Interviewer: A lone tyrosine sits among the charged and aliphatic side chains of this largely helical site. It belongs to the small subunit of exodeoxyribonuclease VII from Oceanivirga, and the binder is a nanobody.

The target sequence is: MSENSFESKLEKIKEYIAILEKDEISLDEAIKIYESCQKLIKEATITLDEADSKVRKIIEKMGNIEITELED

The starting nanobody is: QVQLVESGGGLVQAGGSLRLSCAASGSTSDIQDMGWYRQAPGKQRELVAVIILGAYTRYADSVEGRSTISSDNAKNTVYLQLSSLKPEDTAVYYCNAFPIYYYGSGDSEDYWGQGTQVTVSS

The two are predicted to dock like this:
Amino acid sequence: MSENSFESKLEKIKEYIAILEKDEISLDEAIKIYESCQKLIKEATITLDEADSKVRKIIEKMGNIEITELED
Amino acid sequence: QVQLVESGGGLVQAGGSLRLSCAASGSTSDIQDMGWYRQAPGKQRELVAVIILGAYTRYADSVEGRSTISSDNAKNTVYLQLSSLKPEDTAVYYCNAFPIYYYGSGDSEDYWGQGTQVTVSS
């Protein structure tokens, strides 16, 4: 997982939620902030899926190593 | 594809003031947030101030009350006014821009300037 990219998106999402909760904000700006959050959540989800895929490949590689050693 | 150029750093006496400037160029139409971070020797980079949508500002506790971030949207430039400077404010100050790409294949990510040194002497 790319922690810097993922963490940066989480920090931005938190900042945006704070704007929606505390600041006086116009409807047009609130919609833009909401759309920004949706975009960042989508990107962060893709990052998590990529990290999960990498972990599965590492587990499969470890399993193949054990299988090979048993056959030897 | 965003380039950031900082200016305004230097040596200042304690109690003094500085104004840092950061101009963005390149593919700037998608920049939503701009801000300033700093890094002192042996420490992690930390937020100083950020401006969102050219209007919504957030400050680190350590500079709240003695800093002001502002923007000139026509010039894609952000400014940081620091006052009542302390030796603890000595650091490299980095400009940051965060675009959000709604269209195209790009991932939203931070862009950083090269940094400008601020040194506060007693």

What meets that tyrosine?

Designer: The nanobody's Gln32 and Asp33 hydrogen-bond to it, target Tyr16, and Ile52 lies against it. Numbering is sequential along each chain, not by an antibody scheme. Every structure and binding effect here is computed, not measured. Each mutant is built on, and compared with, the incumbent, the best nanobody so far.

Interviewer: What about p.Tyr56Arg, p.Phe98Leu and p.Ile100Leu? In CDR2, Tyr56 covers target Ile19, Asp23 and Ile25 and hydrogen-bonds to Glu29. In CDR3, Phe98 touches target Lys12 and Leu40, and Ile100 touches Ser36 and Leu40.

Designer: The mutant is predicted to impair binding. No reliable pose emerges, though arginine seems a poor substitute for a ring resting on isoleucines.

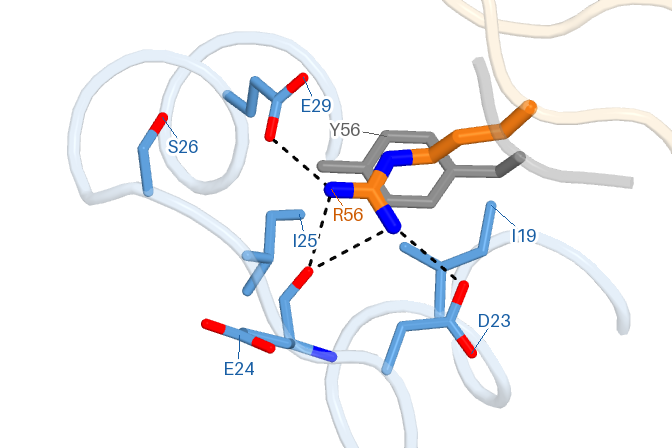
Mutation p.Tyr56Arg, old side chain gray and new orange, with target Ile19, Asp23, Ile25 and Glu29 in blue. Only one of the repeated predictions is pictured each time, with dashes for its possible hydrogen bonds; some don't hold up in repeat predictions, and the text doesn't count them.

Interviewer: And p.Ile100Gln, p.Tyr102Glu and p.Asp107Asn? Tyr102 lies on target Glu35 and hydrogen-bonds to Ser36, while Asp107 pairs with target Lys9 near Glu43.

Designer: Together they are predicted to be neutral. Gln100 and Glu102 largely disengage, but Asn107 hydrogen-bonds to target Lys9 and the nanobody's Tyr101 settles onto Glu35 and Ser36, perhaps compensating.

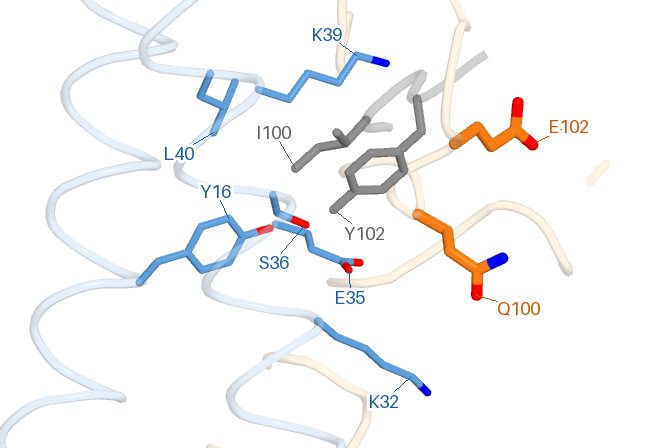
Mutations p.Tyr102Glu and p.Ile100Gln near target Glu35, Ser36, Lys39 and Leu40.

Interviewer: How do p.Phe98Leu, p.Tyr102Phe and p.Asp107Pro fare at those same contacts?

Designer: Expected affinity is essentially unchanged. Leu98 and Phe102 keep the packing, while the hydrogen bond to target Ser36 and the salt bridge to Lys9 disappear, so both seem dispensable here.

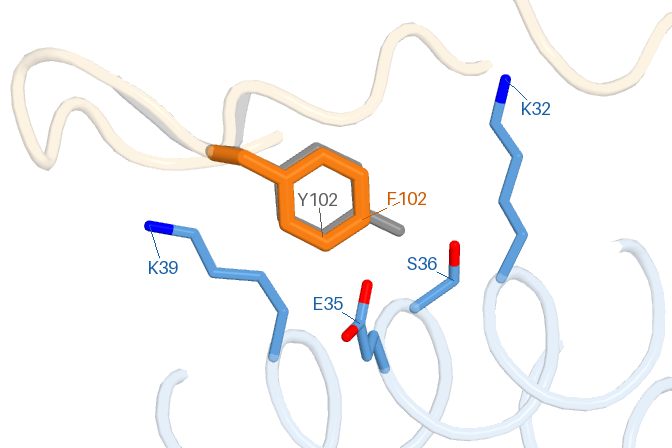
Mutation p.Tyr102Phe beside target Glu35 and Ser36.

Interviewer: Suppose p.Tyr102Phe comes with p.Gly106Ser, where the glycine grazes target Lys39 and Glu43.

Designer: That is predicted to diminish binding, and the pose becomes uncertain. Since Phe102 was just tolerated, I suspect the loop needs glycine's flexibility.

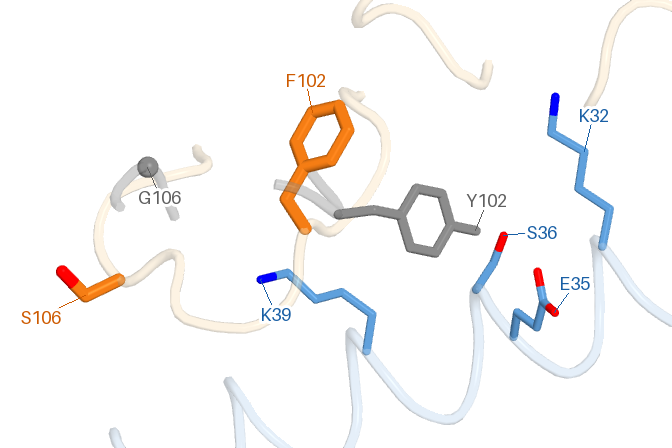
Mutations p.Tyr102Phe and p.Gly106Ser, laid onto the earlier pose, with target Glu35, Ser36 and Lys39.

Interviewer: Take p.Gln32Ile and p.Phe98Pro. In CDR1, Gln32 hydrogen-bonds to target Tyr16 and Ser36, and Phe98 sits on Lys12 and Leu40.

Designer: A large loss of affinity is predicted, with no dependable pose. Isoleucine cannot make those bonds, and proline may distort the base of CDR3.

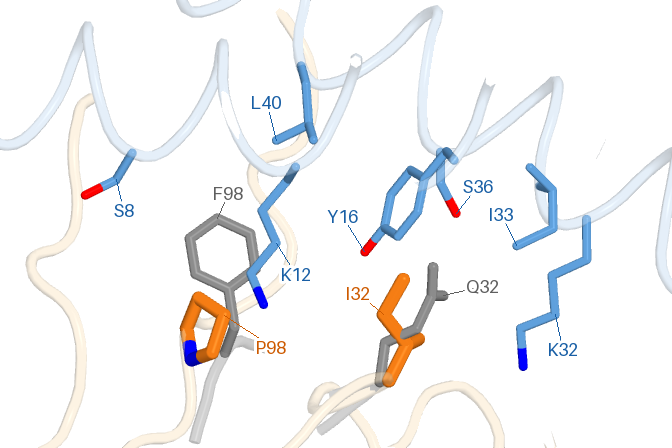
Mutations p.Gln32Ile and p.Phe98Pro, laid onto the earlier pose, with target Lys12, Tyr16, Ser36 and Leu40.

Interviewer: What of p.Ile52Leu and p.Tyr101Arg? Ile52 touches target Tyr16 and Ile19, and Tyr101 makes a backbone hydrogen bond with target Lys39.

Designer: The score is about level. Leu52 keeps target Ile19 but leaves Tyr16. Arg101 preserves the backbone bond, which needs no aromatic ring.

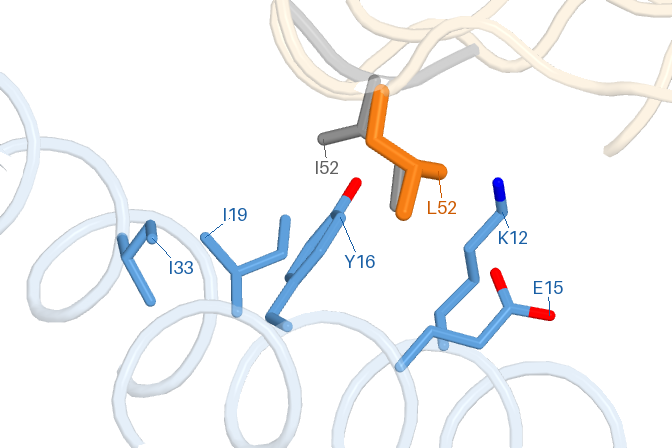
Mutation p.Ile52Leu near target Tyr16 and Ile19.

Interviewer: And p.Ile52Ser with p.Gly106Glu, at that packing position and the glycine by target Lys39 and Glu43?

Designer: The pair is expected to reduce affinity and cannot be placed with confidence. Serine probably leaves the hydrophobic patch uncovered, and glutamate may constrain the loop or repel target Glu43.

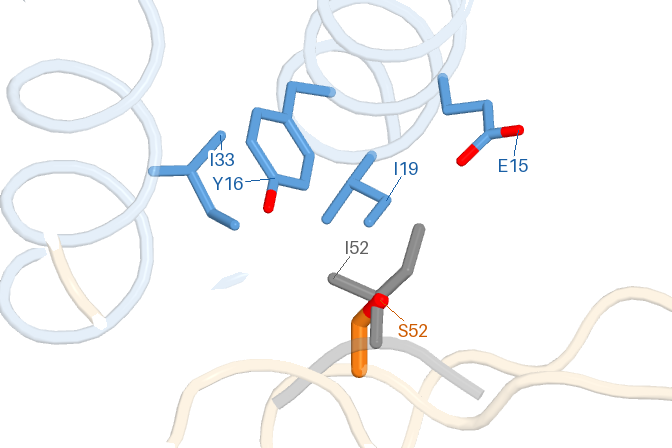
Mutation p.Ile52Ser near target Tyr16 and Ile19.

Interviewer: Consider p.Ala55Lys, p.Tyr102Phe and p.Asp110Glu. Ala55 has no stable partner, Tyr102 meets target Glu35 and Ser36, and Asp110 only brushes target Ser8.

Designer: This is predicted to boost binding, and all three enter the incumbent. Lys55 forms a salt bridge with target Glu29, Phe102 adds Lys39, and the longer Glu110 hydrogen-bonds to Ser8. The new polar links are plausible causes, but neither is isolated.

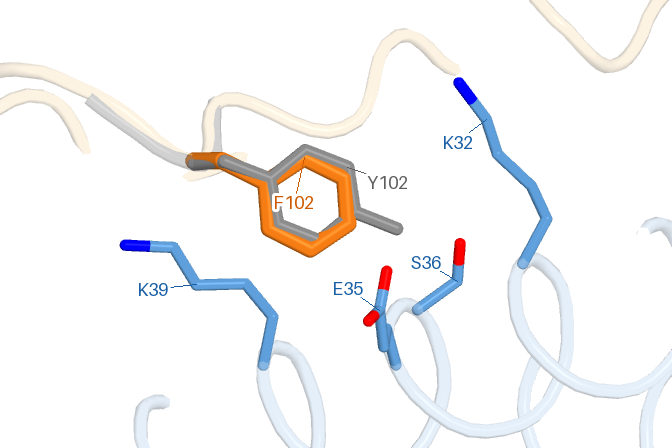
Mutation p.Tyr102Phe with target Glu35, Ser36 and Lys39.

Interviewer: What happens with p.Asp107Asn and p.Ser108Gly? Asp107 pairs with target Lys9, and Ser108 holds target Glu43 by backbone and side-chain hydrogen bonds.

Designer: The mutant is inferior by the score. Both positions let go of the target. Asn107 was tolerated earlier, so losing the serine looks the likelier cause.

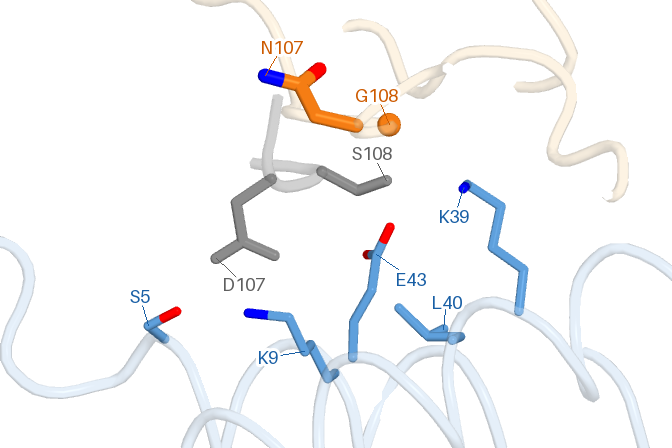
Mutations p.Ser108Gly and p.Asp107Asn near target Lys9 and Glu43.

Interviewer: How about p.Phe98Leu with p.Pro99Ala? Phe98 now spans target Ser8, Lys9, Lys12 and Leu40, while Pro99 has no lasting contact.

Designer: They are expected to enhance affinity, and both carry forward. Leu98 retains target Lys12 and Leu40, and Ala99 stays unengaged. The nanobody's Leu47, Val50 and Ile52 gain target Glu15, although Gln32 loses its hydrogen bonds. A smaller side chain and freer backbone may let the nanobody reseat.

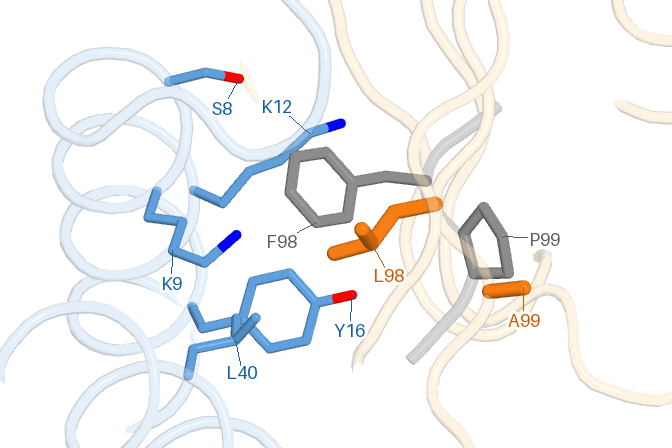
Mutations p.Phe98Leu and p.Pro99Ala near target Ser8, Lys9, Lys12 and Leu40.

Interviewer: Then p.Leu53Asp, p.Lys55Asp and p.Ile100Glu? Leu53 rests on target Glu29, Lys32 and Ile33, Lys55 pairs with Glu29, and Ile100 contacts Ser36, Lys39 and Leu40.

Designer: These are predicted to be strongly deleterious, leaving no credible pose. Two acids would crowd target Glu29, and a third would face the nonpolar Leu40.

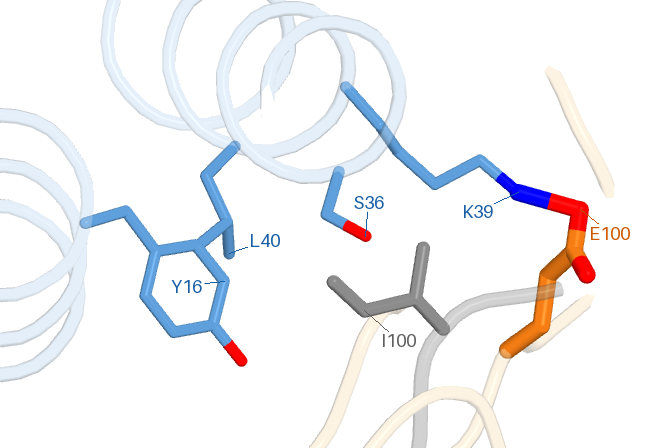
Mutation p.Ile100Glu near target Ser36, Lys39 and Leu40.

Interviewer: What about p.Ile52Val and p.Tyr103Asp? Ile52 touches target Glu15, Tyr16 and Ile19, and Tyr103 has no consistent partner.

Designer: The mutant is superior by the score and becomes the incumbent. Val52 keeps target Tyr16 and Ile19 and trades Glu15 for Ile33, perhaps fitting the hydrophobic patch more snugly. Asp103 makes no stable contact, so any contribution from it is unexplained.

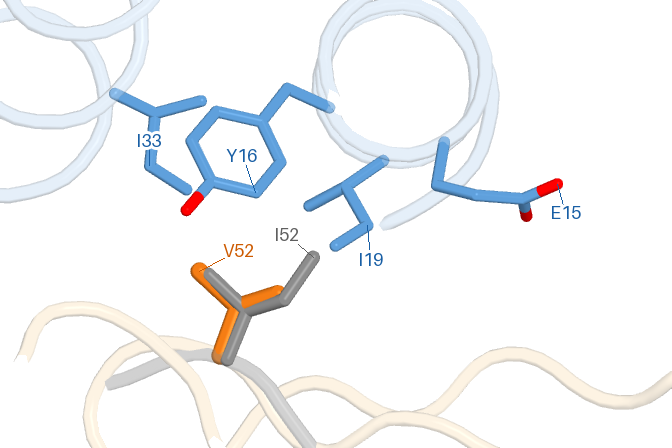
Mutation p.Ile52Val among target Glu15, Tyr16, Ile19 and Ile33.

Interviewer: Take p.Tyr56Ala, p.Leu98Tyr and p.Phe102Gly. Tyr56 stretches from target Ile19 to Glu29, Leu98 meets Lys12 and Leu40, and Phe102 covers Glu35 and Ser36.

Designer: Predicted binding falls sharply. Tyr98 keeps its partners, but Ala56 reaches only target Ile19 and Gly102 just skims Lys39. Stripping two rings probably costs too much packing.

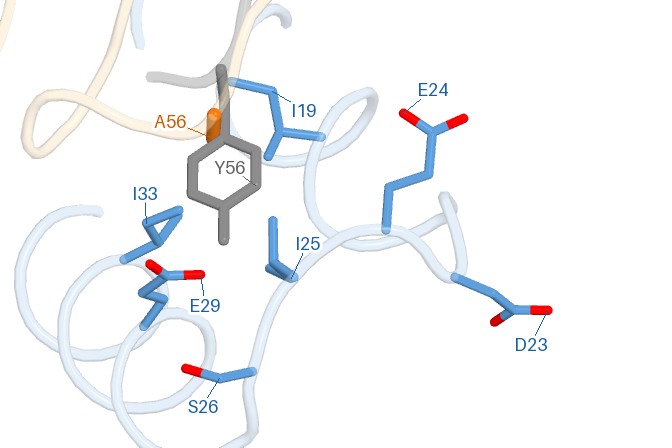
Mutation p.Tyr56Ala near target Ile19, Asp23, Ile25 and Glu29.

Interviewer: And p.Tyr56Phe with p.Gly106Ala? Tyr56 hydrogen-bonds to target Glu29, and Gly106 now has a backbone bond with target Lys39.

Designer: They are predicted to impair binding. Phe56 keeps the packing and adds target Ile33, but both hydrogen bonds vanish. Either loss could matter.

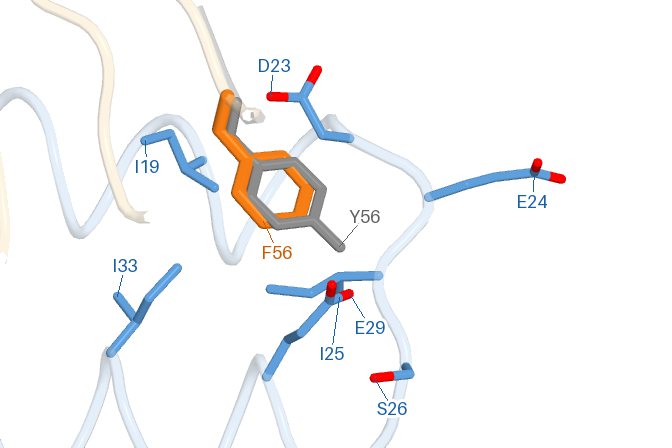
Mutation p.Tyr56Phe with target Ile19, Ile25, Glu29 and Ile33.

Interviewer: What of p.Leu53Phe and p.Tyr101Ala? Leu53 lies on target Glu29 and Ile33, and Tyr101 has its backbone bond with Lys39.

Designer: Affinity is expected to drop greatly. Phe53 adds target Lys32, but Ala101 loses the bond, and the nanobody's Val52 and Ile100 slip off Ile33 and Leu40. The bulkier ring may displace CDR2, or alanine may support CDR3 less well than tyrosine or arginine.

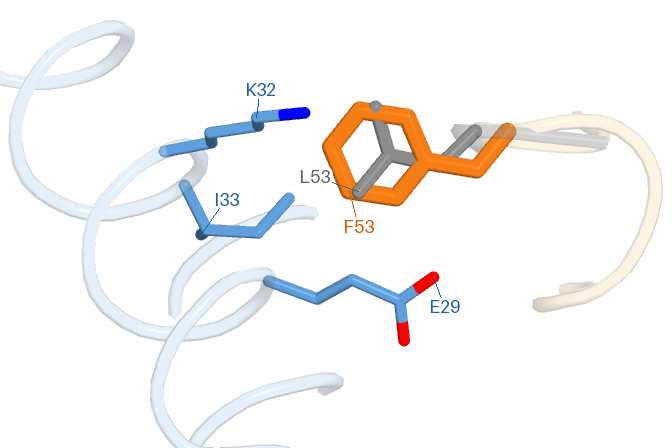
Mutation p.Leu53Phe beside target Glu29, Lys32 and Ile33.

Interviewer: Suppose p.Leu53Phe joins p.Tyr56Phe and p.Ile100Met, altering both residues on target Glu29 and the one on Ser36, Lys39 and Leu40.

Designer: The combination is predicted to be deleterious. Met100 keeps its partners, but Phe53 shifts from target Glu29 to Lys32, Phe56 cannot hydrogen-bond, and the nanobody's Arg58 loses a salt bridge to Glu15. Val52 again leaves target Ile33, hinting that Phe53 crowds it.

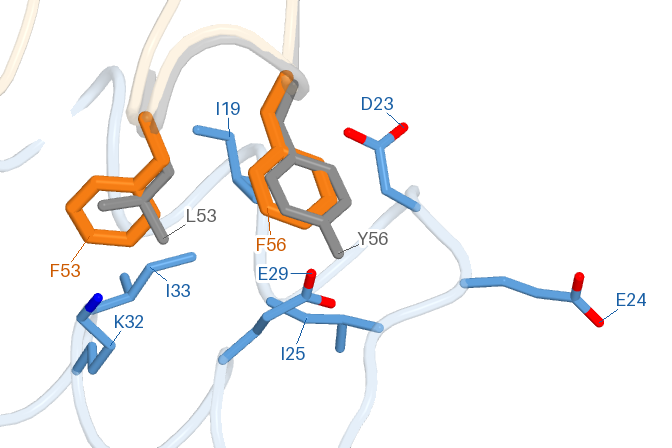
Mutations p.Tyr56Phe and p.Leu53Phe near target Ile19, Glu29, Lys32 and Ile33.

Interviewer: How do p.Leu98Phe, p.Phe102Tyr and p.Asp107Pro fare? The first two restore starting residues against target Lys12 and Leu40, and Glu35 and Ser36. Asp107 now lies against target Glu43.

Designer: By the score, the mutant is inferior. Phe98 keeps its partners, Pro107 hardly engages, and Tyr102 hydrogen-bonds to target Ser36 and the Lys32 backbone. However, the nanobody's Leu47 and Val50 leave target Glu15, possibly undoing the earlier reseating.

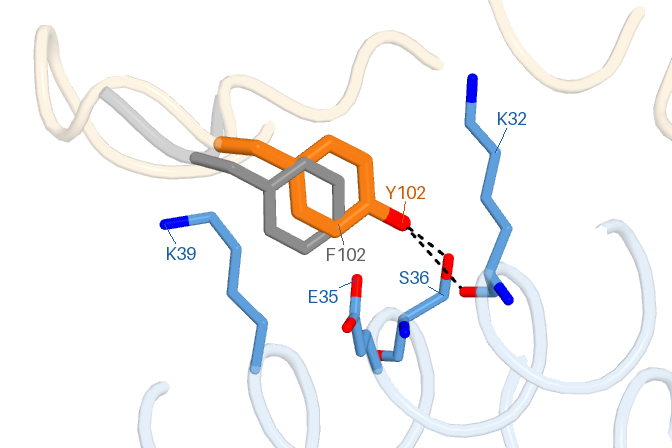
Mutation p.Phe102Tyr with target Lys32, Glu35 and Ser36.

Interviewer: Consider p.Tyr56Val and p.Leu98Lys, replacing the ring over target Ile19 and Ile25 and the leucine on Lys12 and Leu40.

Designer: That is expected to reduce affinity severely, and no convincing pose remains. Valine is probably too short, and lysine would face the like-charged target Lys12.

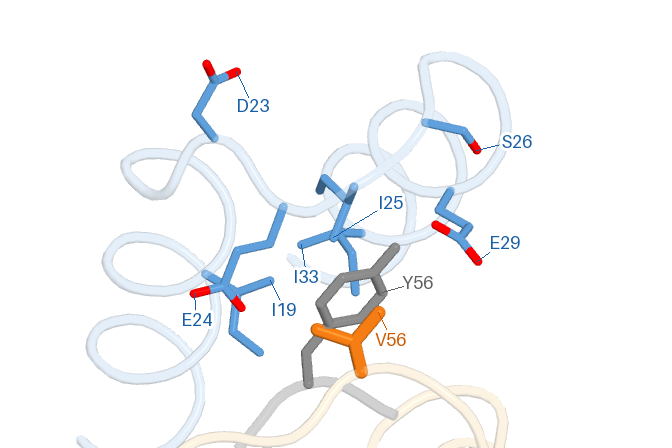
Mutation p.Tyr56Val near target Ile19, Asp23, Ile25 and Glu29.

Interviewer: And p.Tyr56Val with p.Asp107Arg, changing that ring and the acid beside target Glu43?

Designer: It is predicted to diminish binding greatly. Val56 keeps only target Ile25 and Glu29, without the hydrogen bond, and Arg107 forms no salt bridge with Glu43. Position 107 has tolerated change before, which points toward the missing tyrosine.

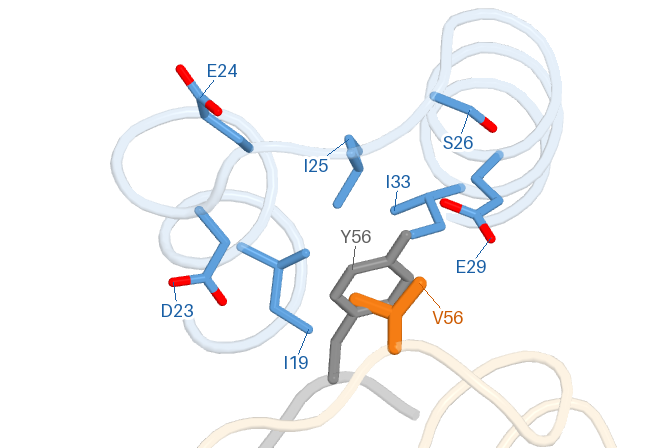
Mutation p.Tyr56Val with target Ile19, Ile25 and Glu29.

Interviewer: Which design comes out best overall?

Designer: The incumbent carrying p.Ile52Val, p.Ala55Lys, p.Phe98Leu, p.Pro99Ala, p.Tyr102Phe, p.Tyr103Asp and p.Asp110Glu. Its predicted binding far exceeds the starting design's, though the modelled interface is only moderately confident.

Its sequence is: QVQLVESGGGLVQAGGSLRLSCAASGSTSDIQDMGWYRQAPGKQRELVAVIVLGKYTRYADSVEGRSTISSDNAKNTVYLQLSSLKPEDTAVYYCNALAIYFDGSGDSEEYWGQGTQVTVSS

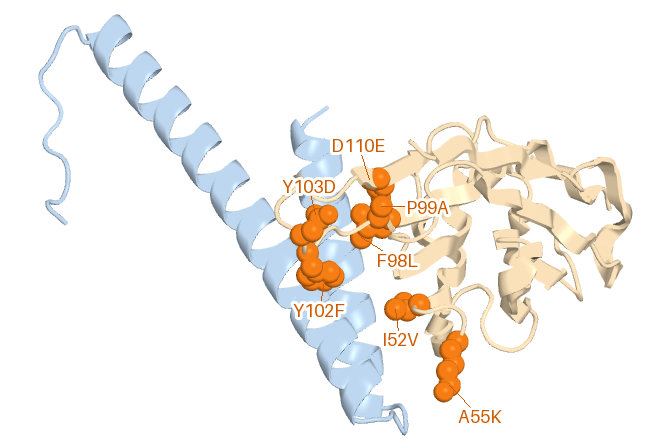
The final complex, target pale blue and nanobody pale orange, with side chains that differ from the start as orange spheres.

Interviewer: So what does this target want from a binder?

Designer: The predictions favor compact aliphatic residues at nanobody positions 52 and 53, over target Tyr16, Ile19 and Ile33, and at 98 and 100, around Leu40. They favor Tyr56, whose ring covers target Ile19 and Ile25 while its hydroxyl reaches Glu29. Every mutant replacing it scores lower, although none changes it alone. Ala99 and Phe102 accompany the preferred CDR3 fit.

Around that core, the favored design matches the target's polar groups: Asp33 to Lys12 and Tyr16, Lys55 to Glu29, Arg58 to Glu15, Ser108 to Glu43 and Glu110 to Ser8. Backbone bonds from Tyr101 and Gly106 hold target Lys39.

With the caution that mutations always come in groups, the predictions argue against acids near target Glu29, lysine or proline at nanobody position 98, a bulky ring at 53, a small residue at 56, and any side chain in place of Gly106.